# Fitting a minibinder to an ArsR-type helix-turn-helix protein

The site posed a problem of mixed chemistry: its helices displayed hydrophobic side chains among charged ones, so a binder had to cover nonpolar surface without stranding charges away from water. The target was an HTH arsR-type domain-containing protein from a marine sediment metagenome, and the binder was a helical minibinder of 92 residues.

Target sequence: MIEEGNVYNEKIPQEEIEKVIDNAVNTEFVRKLIVSCLKEKPQSCTDIADKIEVPSALVLSHLSYLRRKNIIDVDRVKERVPYYKII

Starting binder: MSEEEEEEEEEIIEKIINAILKRVRKQRKKFKKIKISDFDEEEFEKFLIKVLPRILDMLEEPPPHMKPIRDILLKNYEKIKKEIKKRFKKEQ

In silico complex, binder last:
């Protein structure tokens, strides 16, 4: 009897692989851009978002991540707006 | 592992590498337009390698059909990393 099974799928889920890769690349790319902005000077979320042309809500989520990883911190708060710096 | 299974694994590895390089090339063109000057070739290579751990994080609890992809990536992690670096340098 010939077994029809295949341990590895000959037709891999290429579209799903590409979606995961797109997300990973975009995430790391945006995070690197944010860090590069902050290396120049402390900035607010909206300052960064305007400069790199990324929605501020997305920038804020990445700033929160970078802060939890101790890569950045709040430098100062002016009129209730945080300005971030590289640690 | 049979020769046929090894060849299928190598095909998956190749597709992963090509997909990463394709997407990075696209994002690099966008980055050059923004002119944040903190990236030289060495820094960009370091950034490129951070993509692999991110993919593994995204696949920590993968759907069943994606589990073999995660397993192949883990098994061949250093090989994939070296090949990506090699191909990226040749494109420069």
């Amino acid at each position: 009897m010939i077994e029809e099974g295949n341990v590895y799928n000959e037709k891999i889920p290429q579209e799903e692989i590409e979606k995961v890769i797109d997300n990973a690349v975009n995430t790391e790319f945006v995070r690197k851009l944010i860090v590069s902005c902050l290396k120049e000077k402390p900035q607010s979320c909206t300052d960064i978002a305007d400069k790199i042309e990324v929605p501020s809500a997305l920038v804020l989520s990445h700033l929160s991540y970078l802060r939890r990883k101790n890569i950045i911190d709040v430098d100062r708060v002016k009129e209730r707006v945080p300005y971030y710096k590289i640690i | 592992m049979s020769e046929e299974e090894e060849e299928e694994e190598e095909e998956i590895i190749e597709k992963i590498i090509n997909a990463i390089l394709k997407r990075v090339r696209k994002q690099r063109k966008k980055f050059k337009k923004i002119k944040i000057s903190d990236f030289d070739e060495e820094e960009f290579e370091k950034f490129l390698i951070k993509v692999l751990p991110r993919i593994l994080d995204m696949l920590e609890e993968p759907p069943p059909h994606m589990k073999p992809i995660r397993d192949i990536l883990l098994k061949n992690y250093e090989k994939i990393k070296k090949e990506i670096k090699k191909r990226f340098k040749k494109e420069q």

All structures and binding changes described here were computed predictions, not laboratory measurements. Each candidate was made from the running best and compared with it, and all mutations were in the binder.

## 1. I69Y

Binder I69, in helix 3, rested against target I17. With tyrosine there, predicted affinity fell sharply, and the starting design remained the running best. The candidate could not be placed reliably on the target, so its contacts were unknown. The ring may have been too bulky for the space.

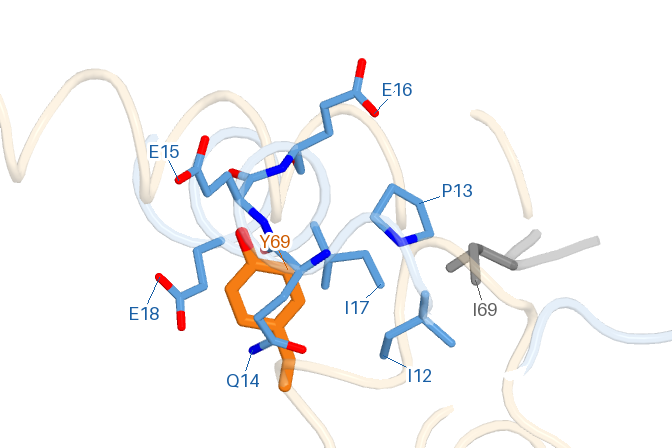
I69Y laid onto the earlier design's pose near target P13, E16 and I17, with the old side chain gray, the new one orange and target residues blue. Only one of the repeated predictions is pictured each time, with dashes for its possible hydrogen bonds; only those that persist from model to model count as bonds in the text.

## 2. V51S

Serine replaced binder V51, a helix 2 residue that touched target V25. The modelled interaction got weaker, and the mutation was dropped. Serine only grazed target A24, V25 and E28. Losing valine's hydrophobic contact probably outweighed the packing gained elsewhere.

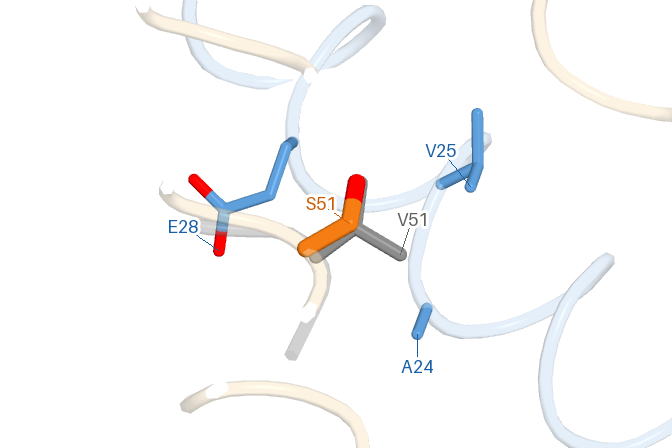
V51S with target A24, V25 and E28.

## 3. I69T

Binder I69, the helix 3 neighbour of target I17, next became threonine. Predicted affinity was about unchanged, so isoleucine stayed. Threonine still met I17. Together with the tyrosine result, this suggested that a compact shape mattered more here than strict hydrophobicity.

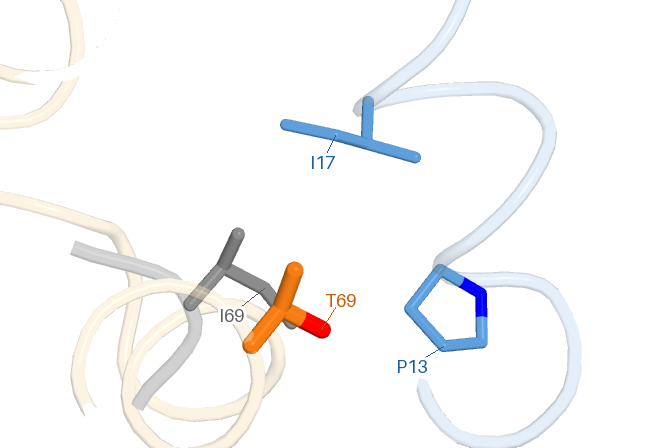
I69T beside target P13 and I17.

## 4. A19R

Binder A19, in helix 1, scarcely reached target E18 and I21. With arginine, predicted affinity rose, and this candidate became the running best. The longer side chain lay against E18 and I21 and formed salt bridges with target E18 and D22. Arginine likely suited the spot because its hydrocarbon stem could cover nonpolar surface while its charged tip reached the acids. Elsewhere, binder I16 met target I21 and binder R54 hydrogen-bonded to target Y65, although binder R23 lost its bridge to D22.

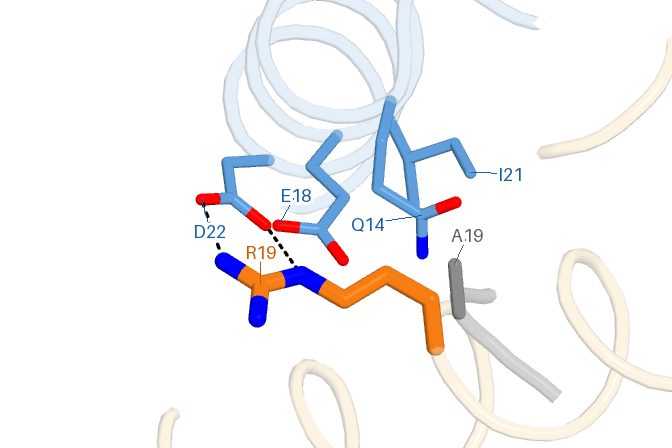
A19R with target E18, I21 and D22.

## 5. M66I

Binder M66, in helix 3, contacted target P13, E16 and I17. Isoleucine left the modelled interaction about as strong and was not kept. It touched the same residues, suggesting that this patch accepted either a flexible or a branched hydrophobic side chain.

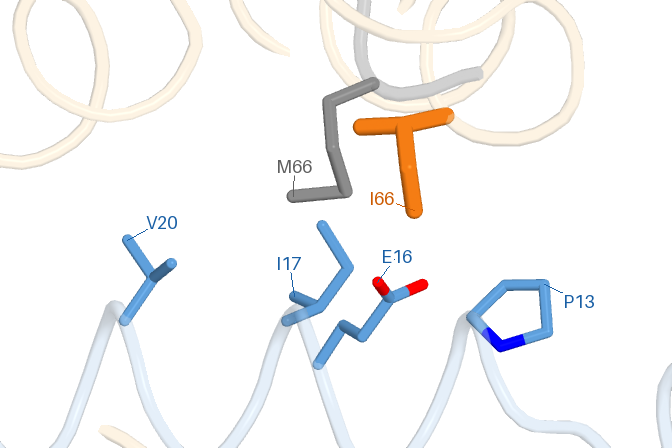
M66I among target P13, E16, I17 and V20.

## 6. I36L

In the running best, binder loop residue I36 lay against target L33, S36 and C37. Leucine made little difference to predicted affinity and was set aside. It retained S36 and C37 and traded L33 for target K51, apparently an even exchange.

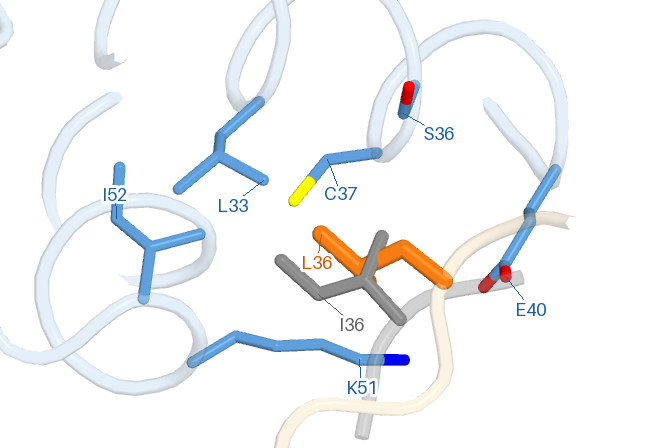
I36L near target L33, S36, C37 and K51.

## 7. F47R

Arginine replaced binder F47, whose ring extended from helix 2 to target V25, E28, F29 and K32. Predicted affinity held roughly steady, and phenylalanine stayed. Arginine lost V25 but still touched F29 and K32 and formed a salt bridge with E28. The charge pair may have compensated for the lost aromatic packing.

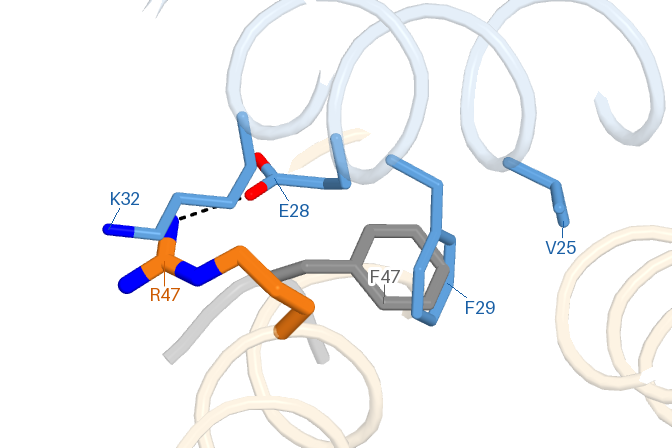
F47R with target V25, E28, F29 and K32.

## 8. I20S

Binder I20, in helix 1, sat against target I21. Serine made the modelled interaction weaker and was discarded. It barely reached I21, and the hydrogen bond from binder R54 to target Y65 also disappeared. So small and polar a residue probably covered this hydrophobic spot poorly.

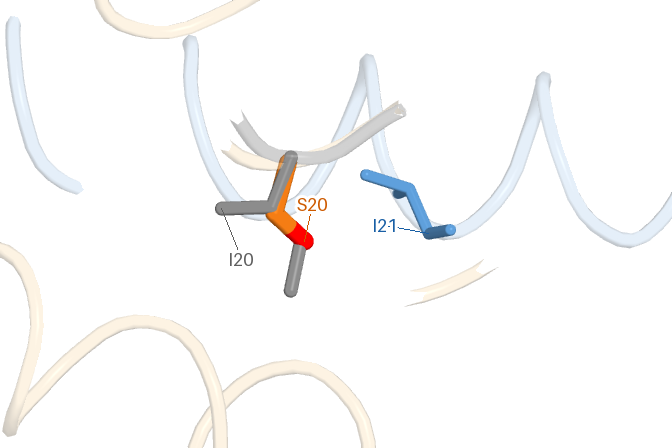
I20S beside target I21.

## 9. P62K

Binder P62, in the loop between helices 2 and 3, had no consistent contact with the target. When it became lysine, predicted affinity rose, and P62K joined A19R in the running best. Lysine lay along target E16 and formed a salt bridge with it. Reaching this acid plausibly explained the gain, though removing proline may also have relaxed the loop. Among other shifts, binder R23 regained its bridge to target D22 and binder R28 met target F29.

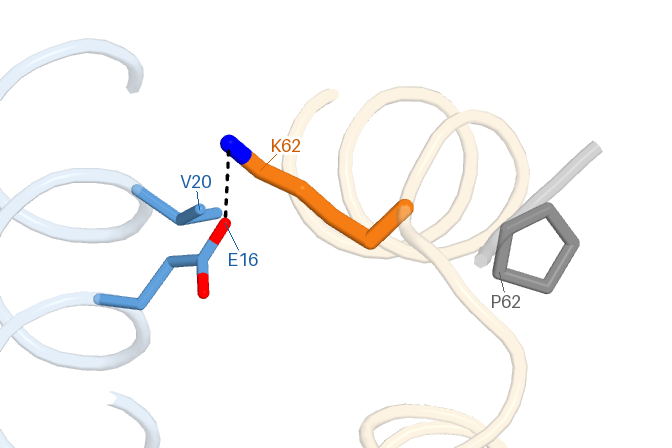
P62K with target E16 and V20.

## 10. R28Y

Tyrosine replaced binder R28, which leaned on target F29 from helix 1. Predicted affinity fell, so arginine was retained. Tyrosine found no lasting target contact, and the salt bridge from binder K33 to target E53 was lost. The rigid ring perhaps could not follow arginine's path to F29, and new hydrogen bonds from binder S37 to target E40 apparently did not compensate.

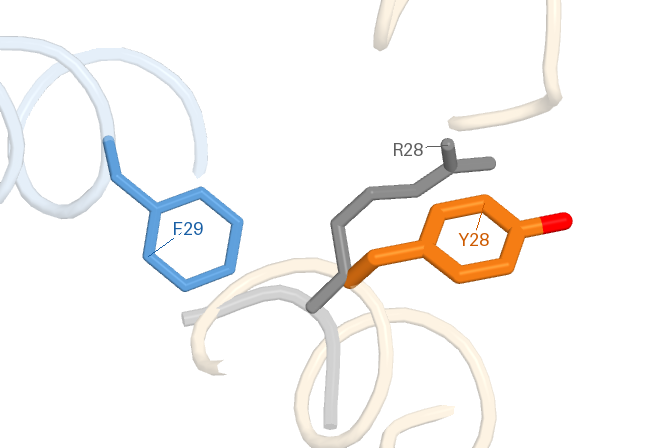
R28Y with target F29.

## 11. F39M

Binder loop residue F39 touched target F29 and K32. With methionine, the modelled interaction was much the same, and the running best stood. Methionine preserved both contacts, although the backbone at binder S37 and D38 lost its hydrogen bonds to K32. An aromatic ring seemed unnecessary here.

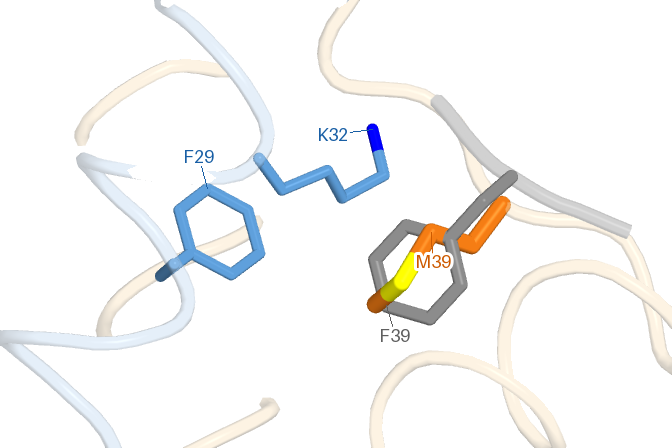
F39M beside target F29 and K32.

## 12. I20T

Binder I20, still against target I21, was changed to threonine. Predicted affinity hardly moved, and isoleucine was kept. Threonine only brushed target I21 and V25, so contacts alone did not explain why it fared differently from serine. Its extra methyl group may have preserved enough of isoleucine's branched shape, though this candidate also carried P62K.

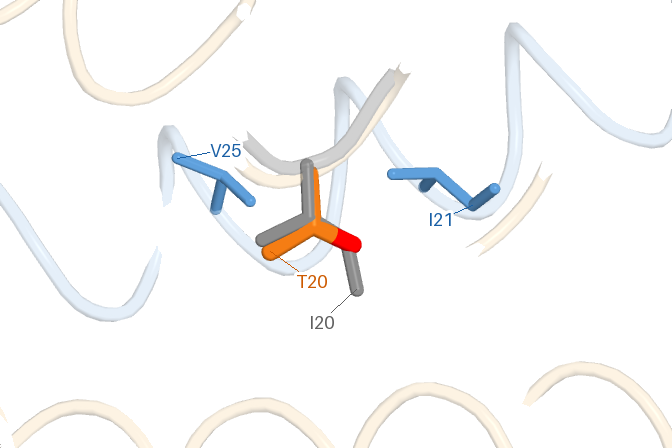
I20T near target I21 and V25.

## 13. L59A

Binder L59, in helix 2, covered target I17 and V20. Shortening it to alanine left predicted affinity about level, and the mutation was not carried forward. Alanine made no persistent target contact. The lost packing may have been redundant, since other binder residues also touched this patch.

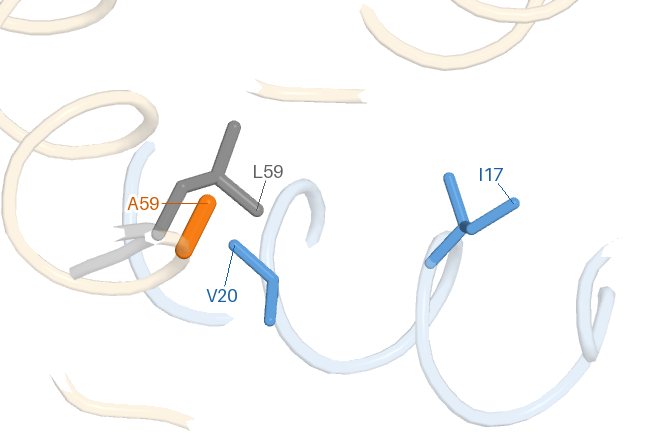
L59A with target I17 and V20.

## 14. F31Y

Binder F31, in helix 1, nestled among target F29, L33 and V54. Tyrosine gave a modelled interaction of similar strength and was not adopted. Its ring still met F29 and L33 but no longer V54, and the added hydroxyl seemed to offer nothing in return.

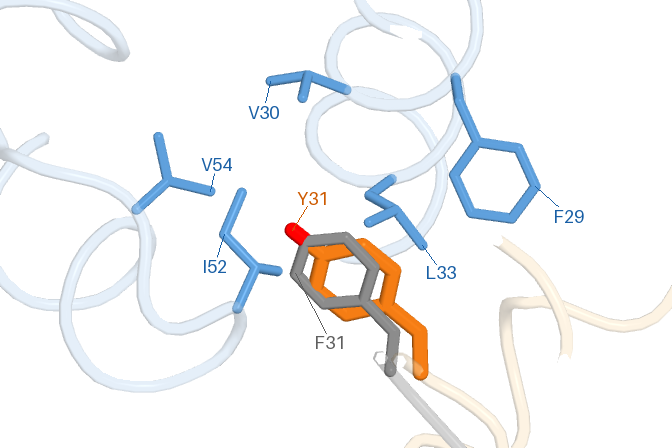
F31Y among target F29, L33 and V54.

## 15. E4W

Binder E4, near the start of helix 1, had no regular partner on the target. Tryptophan left predicted affinity essentially unchanged, and glutamate stayed. The ring merely skimmed target V7, probably too far from the main interface to bury much surface.

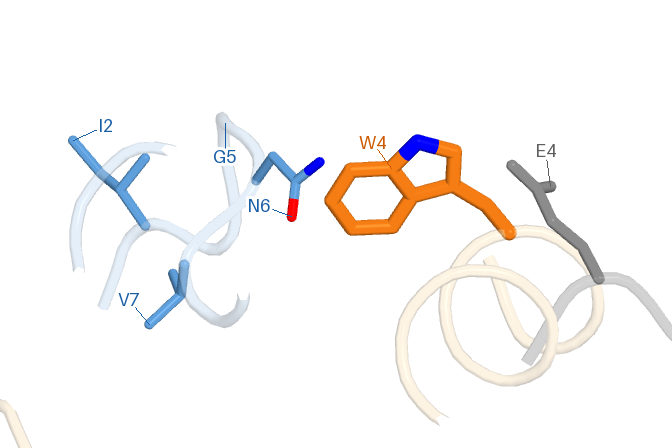
E4W near target I2, G5, N6 and V7.

## 16. Q27M

Methionine replaced binder Q27, which touched target N26 and F29 from helix 1. The modelled interaction was about as strong as before, leaving the running best in place. Methionine met the same residues, suggesting that length mattered more here than the amide group.

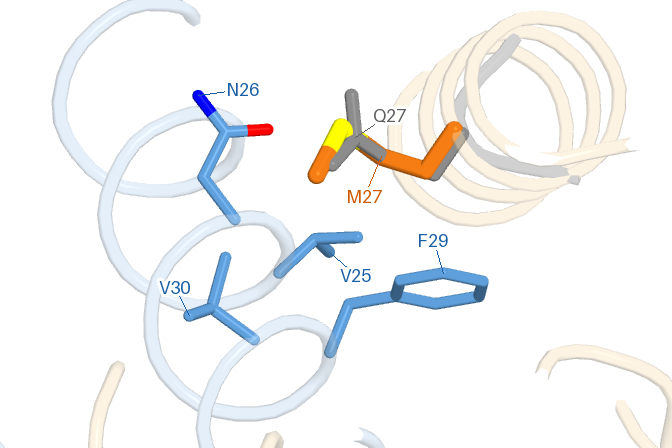
Q27M with target N26 and F29.

## 17. R23L

Binder R23, in helix 1, lay against target D22 and V25 and formed a salt bridge with D22. With leucine, predicted affinity fell, and the mutation was rejected. Leucine touched target I21, D22 and V25 but could not pair with the acid, and binder I20, Q27 and R28 lost packing contacts. Because the bridge had disappeared without penalty in other candidates, the cost may have come from placing a nonpolar group against D22 and disturbing the neighbouring packing.

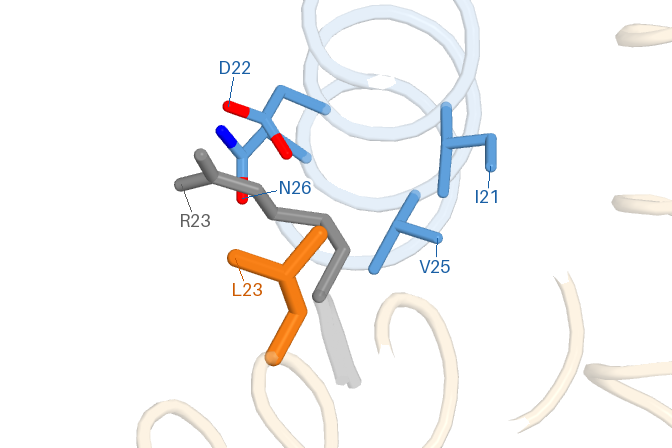
R23L with target I21, D22, V25 and N26.

## The final design and what the target wanted

The overall best was candidate 9, A19R+P62K. Its predicted affinity was far higher than the starting design's, and its interface was modelled with confidence.

Final binder: MSEEEEEEEEEIIEKIINRILKRVRKQRKKFKKIKISDFDEEEFEKFLIKVLPRILDMLEEKPPHMKPIRDILLKNYEKIKKEIKKRFKKEQ

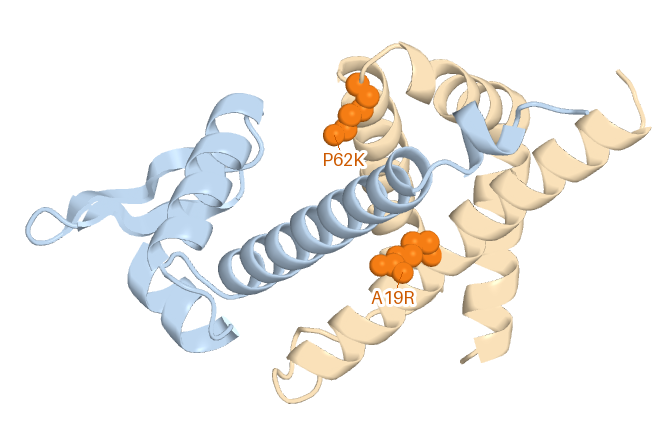
The final complex, with the target pale blue, the binder pale orange and the A19R+P62K side chains as orange spheres.

The predictions favored hydrophobic coverage bordered by long, positively charged side chains. Binder I16, I20, F47, V51, I55, M58, M66 and I69 covered the stripe formed by target I17, V20, I21 and V25, while binder F31, F39 and F47 gathered around target F29. Alongside, binder R19, R23 and K62 paired with target E18, D22 and E16. Both gains came from giving a position with little or no contact the reach and charge to meet those acids.

On the binder, the predictions favored arginine at 19, 23 and 28, lysine at 62, valine over serine at 51, and a compact, branched residue such as isoleucine or threonine at 20 and 69. They tolerated the mutations tried at 4, 27, 31, 36, 39, 47, 59 and 66, one at a time, without rewarding them. They disfavored serine against the hydrophobic stripe, leucine at 23 beside target D22, and tyrosine at 28 or, most strongly, at 69.